# Designing a nanobody against a DUF4145 domain-containing protein

The surface this nanobody covers on its target, a DUF4145 domain-containing protein, is mostly helical. At its centre, a helix presents small side chains alongside a leucine, an asparagine and a histidine. On one flank, a lysine-bearing loop leads into an aspartate; on the other lie a glutamate, a second leucine and another lysine.

Target sequence: MDKPFLINAAKNLANSNQPAPSTYVSILEFLRIYAGEKSSFYKQVNNFKNSHEHNAALAKMILKGFITFLENGLTDGISIERKAQMDVVSDILEQANQLLDTKGVHSAAACVLIGASLEEFLRNWVEDKNLDLGNLKPGIDTYTKILKEAELITKQDFKDITSWAGLRNHAAHGEWDLVCDKSKISLMLQGVNLFLRKYST

Starting nanobody: EVQLVESGGGLVQAGESLRLSCAASGSISDFNSSGWYRQPPGKQREGVAAIFGEDDISYAESVKGRFAISKANAKNTVYLQMNSLRPEDTAVYYCKVALDGDEYWGQGTQVTVSS

This is the structural model for those sequences.
């Protein structure tokens, strides 16, 4: 495994000047291979429904979040302790915070990054508890429903995550007019941070 | 499997109000978003207003302060109150509900605002 070369390749891809369709496809394939088809990183990028330019921009942001995941060694295939996963998710959420403070960056970028991080946390939680999806489609709403039915999250947690999932989906699907309020996405970020800390023991 | 039917569109003068309704054949509380979209003549469909989860509301900048979205879960209905209408609000208005990437759209209702 040439992890430093993989990380460097990912960084070059995230900063490439390729045309938007080529950038999107390259990032999607990279995430498919190295994040996996079941990961929130791949699934979110695969479901983008924006212009070519917006898809490429959002895919670059997701890839940058995944680079942090790679840099912290969370690809070894051995069960990772929840605290280690939490530290990586917290670092990715801090990246989302920096995006919100950056002039000229649409809040949709932070929104998709927050959503991917939250979904990955929920997916790992469902797997750690050996909870069965049955015939349900993998996704943030499915994981949340399963965790609520298992009484691992509260009714209020369910309501909060449902709102955050809706915001993320709109950012991913090109409905940027409806996720343009940076204050709203900042509140989403704060809420997700509190949720993750509540369950990080 | 959910069907959405919009009503309340029509022809109005600039400055007037309209209230759109979207009746769902199933429970709208099962979805993580519900909202209104519009397609102006010769343009792409654009978002107008959405409710995320129970009560987290967003508006497009062009309609803030003039439009109000609401829903009545007991009636499985989503509303759009449109005040101070302008000619540029002329469009086919569509209702949508969504969950986890699955989207359900209504047929649309025409709103025409004349000067």

Residues are numbered sequentially along each chain, not by an antibody scheme. Every structure and every judgement of binding here comes from a computed prediction of the interface, not from measurement.

In the starting model, the binder's F52, in CDR2, lies against target S163, G166, L167 and H170. Binder Y37, in the framework, hydrogen-bonds to target H170 and E175, and binder K96 forms a salt bridge with that same glutamate. CDR1 and CDR3 both reach target D141.

## CDR3 and CDR1 around target K137, D141 and H170

The first edit is D100->Y in CDR3. Binder D100 rests against target G139 and D141 and makes a backbone hydrogen bond to the latter, which brings two negative charges close together. The variant is predicted to engage the target far less strongly than the starting design does. It has no reliable pose, so crowding by the large ring is only a guess.

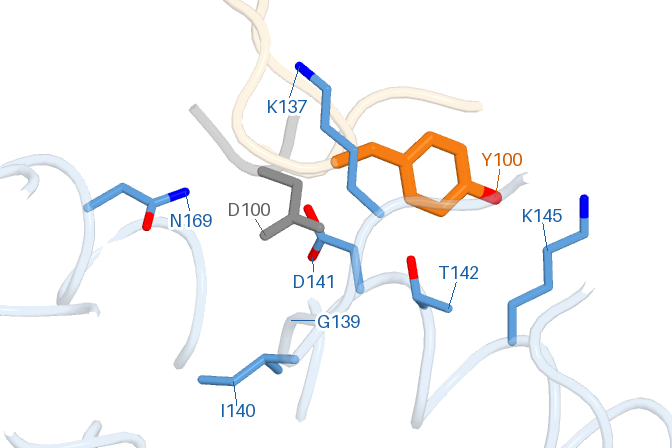
The D100->Y edit, with the old side chain in gray, the new one in orange, and target residues including G139, D141 and N169 in blue. Dashes in these pictures mark polar contacts in a single prediction; the text counts only contacts that most of the models share.

D102->N replaces a binder aspartate that forms a salt bridge with target K137. The variant's predicted grip is looser than before. Its placement is uncertain, but asparagine keeps roughly the shape of aspartate without the charge, which suggests that the attraction to the lysine is useful.

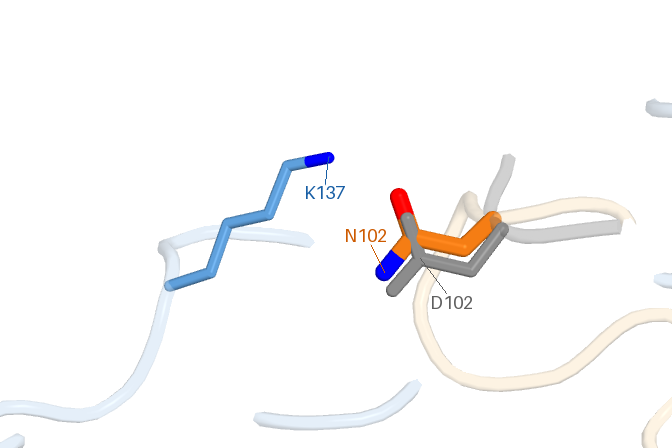
The D102->N edit beside target K137.

D100->L puts a branched hydrocarbon in place of the binder aspartate next to target G139 and D141. The computed verdict is a large loss. Again no trustworthy pose emerges. Tyrosine and leucine both remove the like charge, so any benefit from that seems outweighed by their bulk or hydrophobicity.

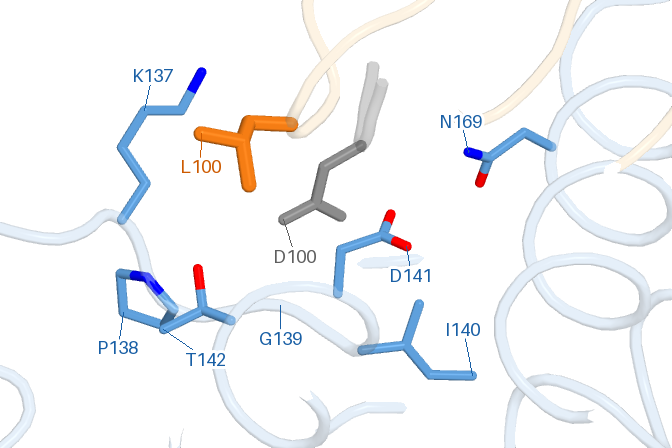
The D100->L variant laid onto the earlier design's pose, near target G139, D141 and N169.

In CDR1, S33->N enlarges a binder serine that only grazes target H170. This variant is expected to bind far more weakly than the starting design, which remains the best design so far. No dependable contacts are available to explain why, though there may be little room for a larger side chain.

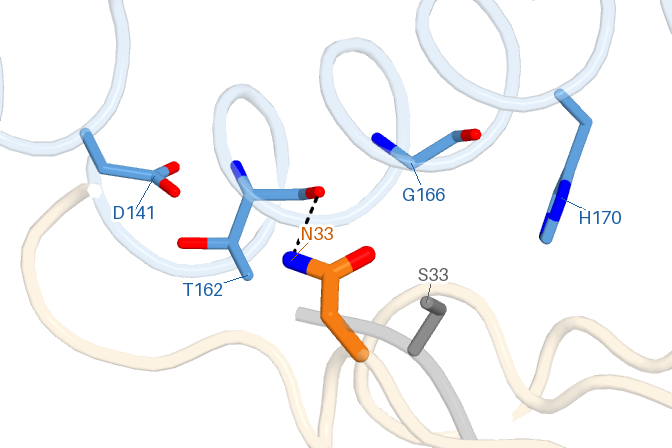
The S33->N edit with target D141, T162, G166 and H170.

## The two flanks and the central helix

D56->I/I57->T changes two neighbours in CDR2. Binder D56 hydrogen-bonds to target S163 and forms a salt bridge with target K184, while binder I57 makes a backbone hydrogen bond to that lysine. The modelled grip is tighter than before, and both edits are carried forward.

Binder I56 now sits against target S163, T57 keeps the backbone bond, and binder F52 gains a backbone hydrogen bond to S163. A nonpolar contact with the helix may be worth more than the salt bridge, since charged groups pay to shed water on binding. This variant alone cannot divide the credit between its edits.

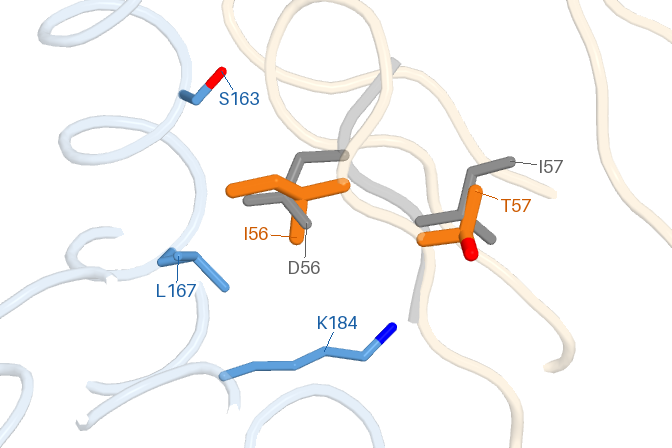
The D56->I/I57->T edits with target S163, L167 and K184.

On the opposite flank, D100->S shortens and neutralises the binder side chain that lies against target D141. The predicted verdict is a gain, and the edit stays. Serine preserves the backbone hydrogen bond to D141 and adds one from its side chain. A repelling carboxylate has become a hydrogen-bond donor, and unlike tyrosine or leucine it is probably small enough to fit.

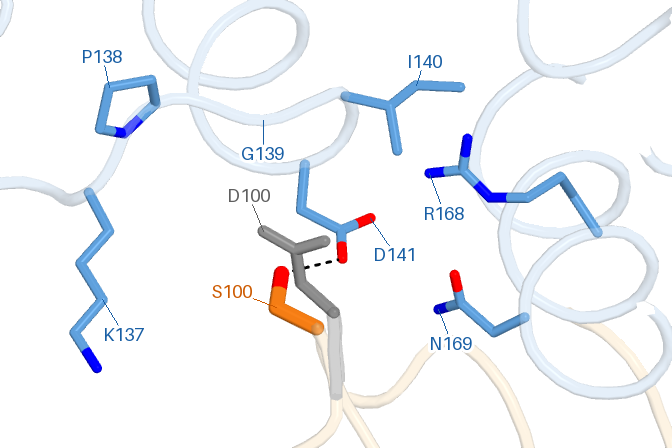
The D100->S edit among target G139, D141 and N169.

I56->S puts a small polar residue where the binder's isoleucine, in the best design so far, touches target S163 and L167. The variant is predicted to engage the target less strongly. Serine hydrogen-bonds to target K184, and binder S58 shifts its packing from target L178 to K184. The new bond apparently does not repay the lost nonpolar contact with the helix.

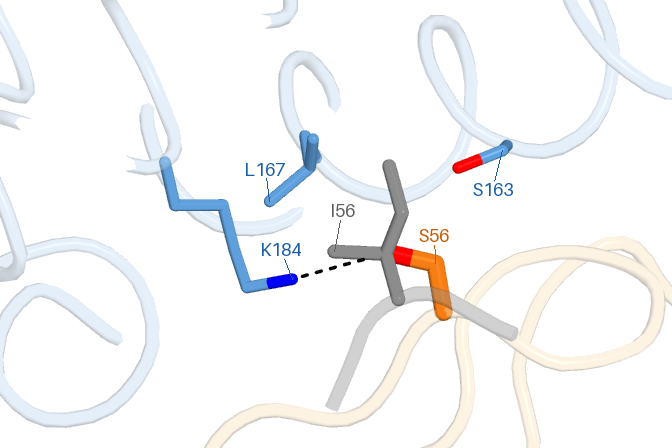
The I56->S edit with target S163, L167 and K184.

S33->K brings a long, positive side chain to the binder position that just brushes target H170. The computed grip is much looser than before, and the complex cannot be modelled with confidence. Asparagine and lysine differ in charge but both exceed serine in size, so limited space is a plausible shared cause.

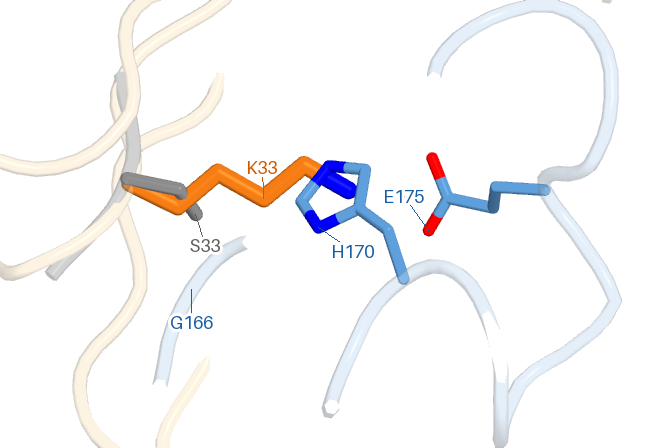
The S33->K variant laid onto the earlier design's pose, near target G166, H170 and E175.

I56->L exchanges the binder isoleucine lying on target S163 and L167 for its isomer. The predicted verdict is neutral, and I56 stays. Leucine covers the same target residues, although binder S58 loses its packing against target L178. Taken with the serine variant, this suggests that hydrophobic character matters more at position 56 than the exact branching.

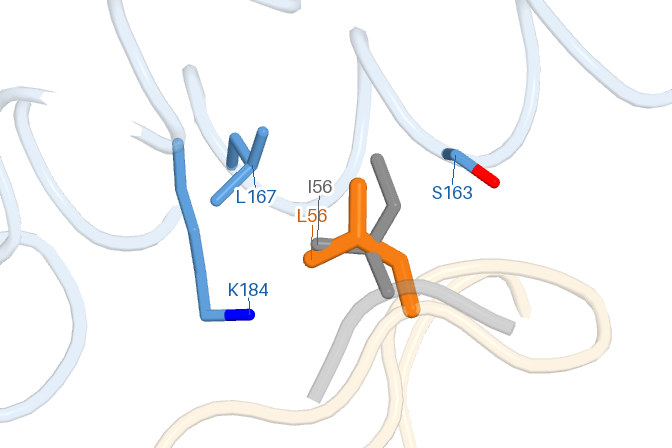
The I56->L edit against target S163, L167 and K184.

## The target loops near K137 and L178

G101->F adds an aromatic ring to CDR3, where the binder's glycine makes only glancing contact with target N169 and H173. The variant is predicted to engage the target more strongly, and it becomes the best design so far.

The ring lies against target K137, whose long aliphatic stem offers a nonpolar surface. Binder N32 and S100 both gain hydrogen bonds to target N169, and binder E103 is no longer close to the like charge of target E175. The benefit may come from this wider settling as well as from the ring itself.

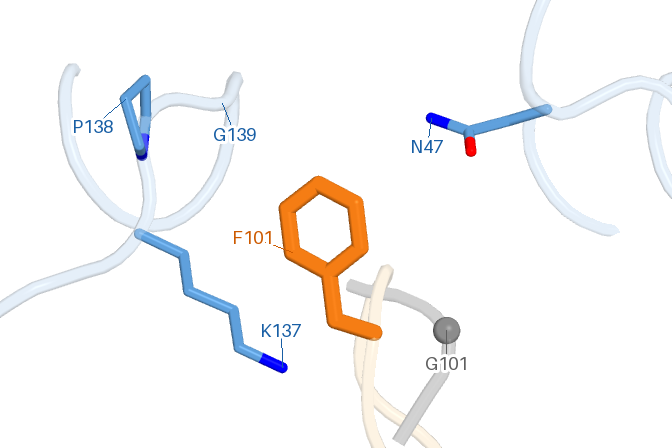
The G101->F edit, with the old binder laid onto the new pose, near target N47, K137, P138 and G139.

S58->A removes the hydroxyl from a binder serine that touches target L178 and hydrogen-bonds to its backbone. The expected grip is no tighter or looser than before, so S58 is retained. Alanine still contacts L178. Elsewhere, binder N32 gains a bond to the backbone of target T162, binder S100 loses its bond to target N169, and binder E103 again approaches target E175. The hydroxyl at position 58 appears dispensable.

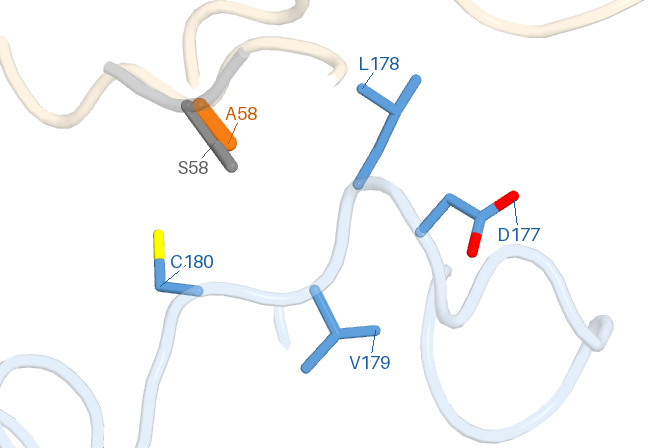
The S58->A edit beside target D177, L178 and V179.

F31->L/S58->M alters both that serine on target L178 and a CDR1 phenylalanine that scarcely reaches target T162. The computed verdict is a large loss. Binder L31 makes no consistent contact, while M58 spreads across target L178, V179, D181 and K184. Binder N32 loses its hydrogen bonds to target D141 and N169 and its contact with A165. Methionine might displace the binder, or leucine might support CDR1 poorly; the two effects cannot be separated.

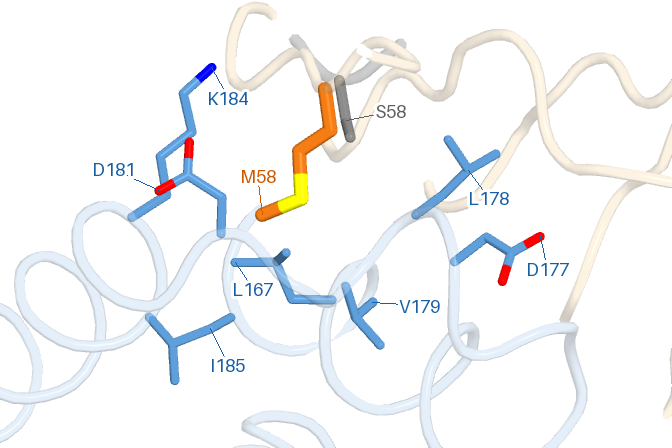
The S58->M edit with target L178, V179, D181 and K184.

## The polar patch at target D141 and N169

S100->Y replaces the binder serine that now hydrogen-bonds to both target D141 and N169. The variant is predicted to engage the target far less strongly than the best design so far. Tyrosine has backbone bonds to both residues, but the side-chain bonds are gone. Its ring lies on target K137 and G139, while binder F101 leaves K137 for target H173. The two rings seem to compete for one surface, although tyrosine also fared badly before F101 was present, so size at position 100 is the likelier general problem.

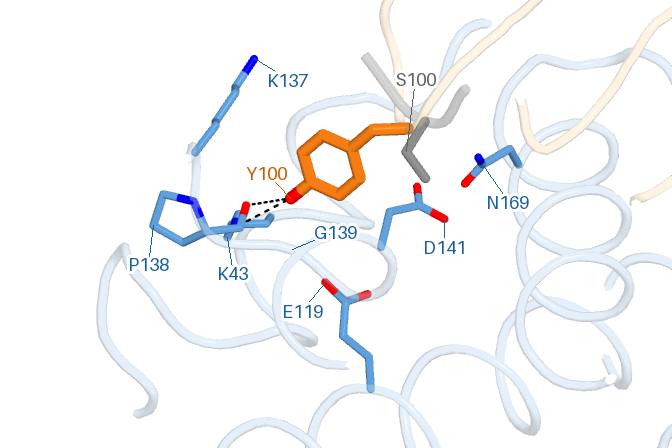
The S100->Y edit among target K137, G139, D141 and N169.

L99->S shrinks a binder leucine that presses against target D141. The modelled grip is tighter than before, and the edit is kept. Serine itself hardly meets target D141 and N169, but binder F101 extends its contact to target P138 and G139, and binder N32 gains contact with target T162. Removing hydrophobic bulk beside a charged residue probably lets the neighbouring side chains seat more closely.

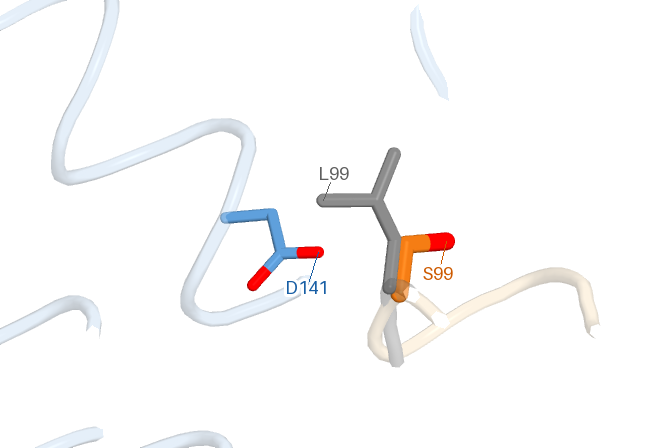
The L99->S edit next to target D141.

N32->L swaps an amide for a hydrocarbon of similar size. Binder N32 hydrogen-bonds to target D141 and N169 and nestles against T162, A165 and G166 on the target helix. The predicted verdict is a loss. Leucine touches target D141, T162 and A165, but its side chain cannot hydrogen-bond, and binder S100 also loses its bond to target N169. This patch seems to need polar partners as well as a matching shape.

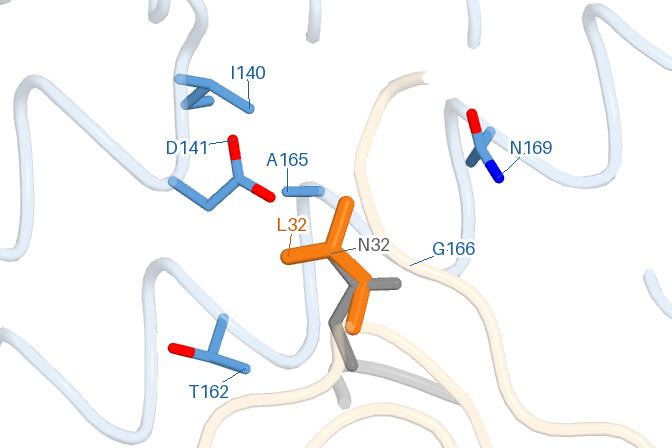
The N32->L edit with target D141, T162, A165 and N169.

S99->Y/F101->W enlarges two CDR3 residues. Binder S99 only skims target D141 and N169, whereas F101 covers target K137, P138, G139 and D141. The variant is expected to engage the target less strongly, and neither edit is kept.

Binder Y99 makes little contact, and W101 lies on a different patch, formed by target Q44, N47, R168, N169, A172 and H173. Binder N32 and S100 lose their side-chain bonds to target N169, though S100 gains a backbone bond there and binder E103 bonds to target H173. Leaving the lysine loop and disturbing the polar network may explain the result, but neither edit can be blamed alone.

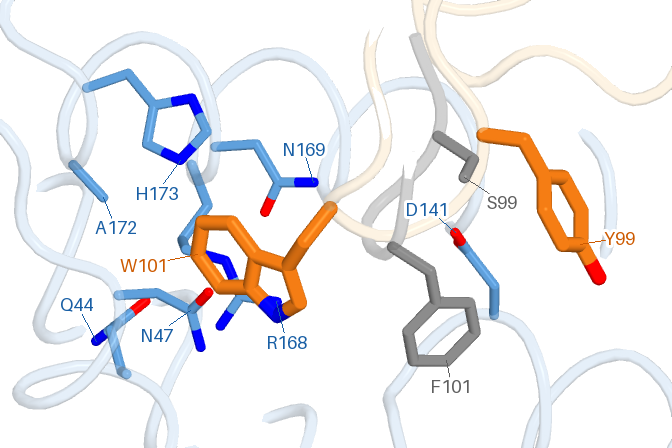
The S99->Y/F101->W edits with target Q44, N47, D141, N169 and H173.

## The whole interface

The best design overall is the L99->S variant, which carries D56->I/I57->T/L99->S/D100->S/G101->F. It is predicted to bind far better than the starting nanobody, and its interface is modelled with confidence.

Final nanobody: EVQLVESGGGLVQAGESLRLSCAASGSISDFNSSGWYRQPPGKQREGVAAIFGEDITSYAESVKGRFAISKANAKNTVYLQMNSLRPEDTAVYYCKVASSFDEYWGQGTQVTVSS

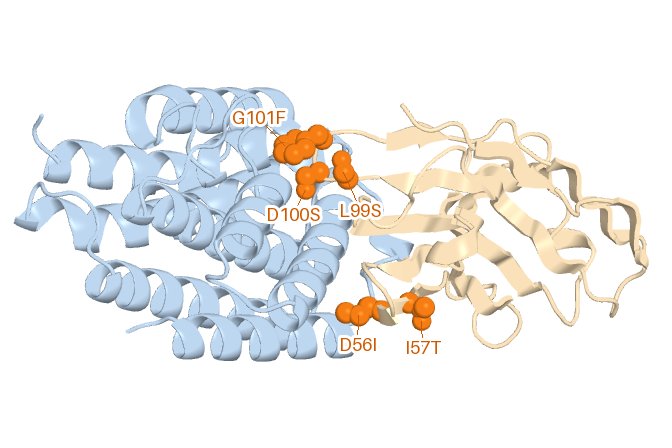
The final complex, with the target in pale blue, the binder in pale orange and the side chains that differ from the start as orange spheres.

The predictions favor a polar network with hydrophobic contacts on either side. Binder N32 and S100 supply compact hydrogen-bonding side chains for target D141 and N169. On one side, phenylalanine at binder position 101 covers the target loop from K137 to G139. On the other, isoleucine or leucine at binder position 56 suits the helix around target S163. Binder Y37, F52, K96 and the backbone at position 57 also carry the interface, though the first three are never varied.

The predictions also favor small residues at binder positions 33 and 99, accept serine or alanine at 58 and, in the starting design, prefer aspartate to asparagine at 102. They argue against bulk or negative charge at binder position 100, a nonpolar replacement at 32 and a small polar one at 56. Methionine at 58 and tryptophan at 101 deserve caution, with the reservation that each appears only alongside another edit.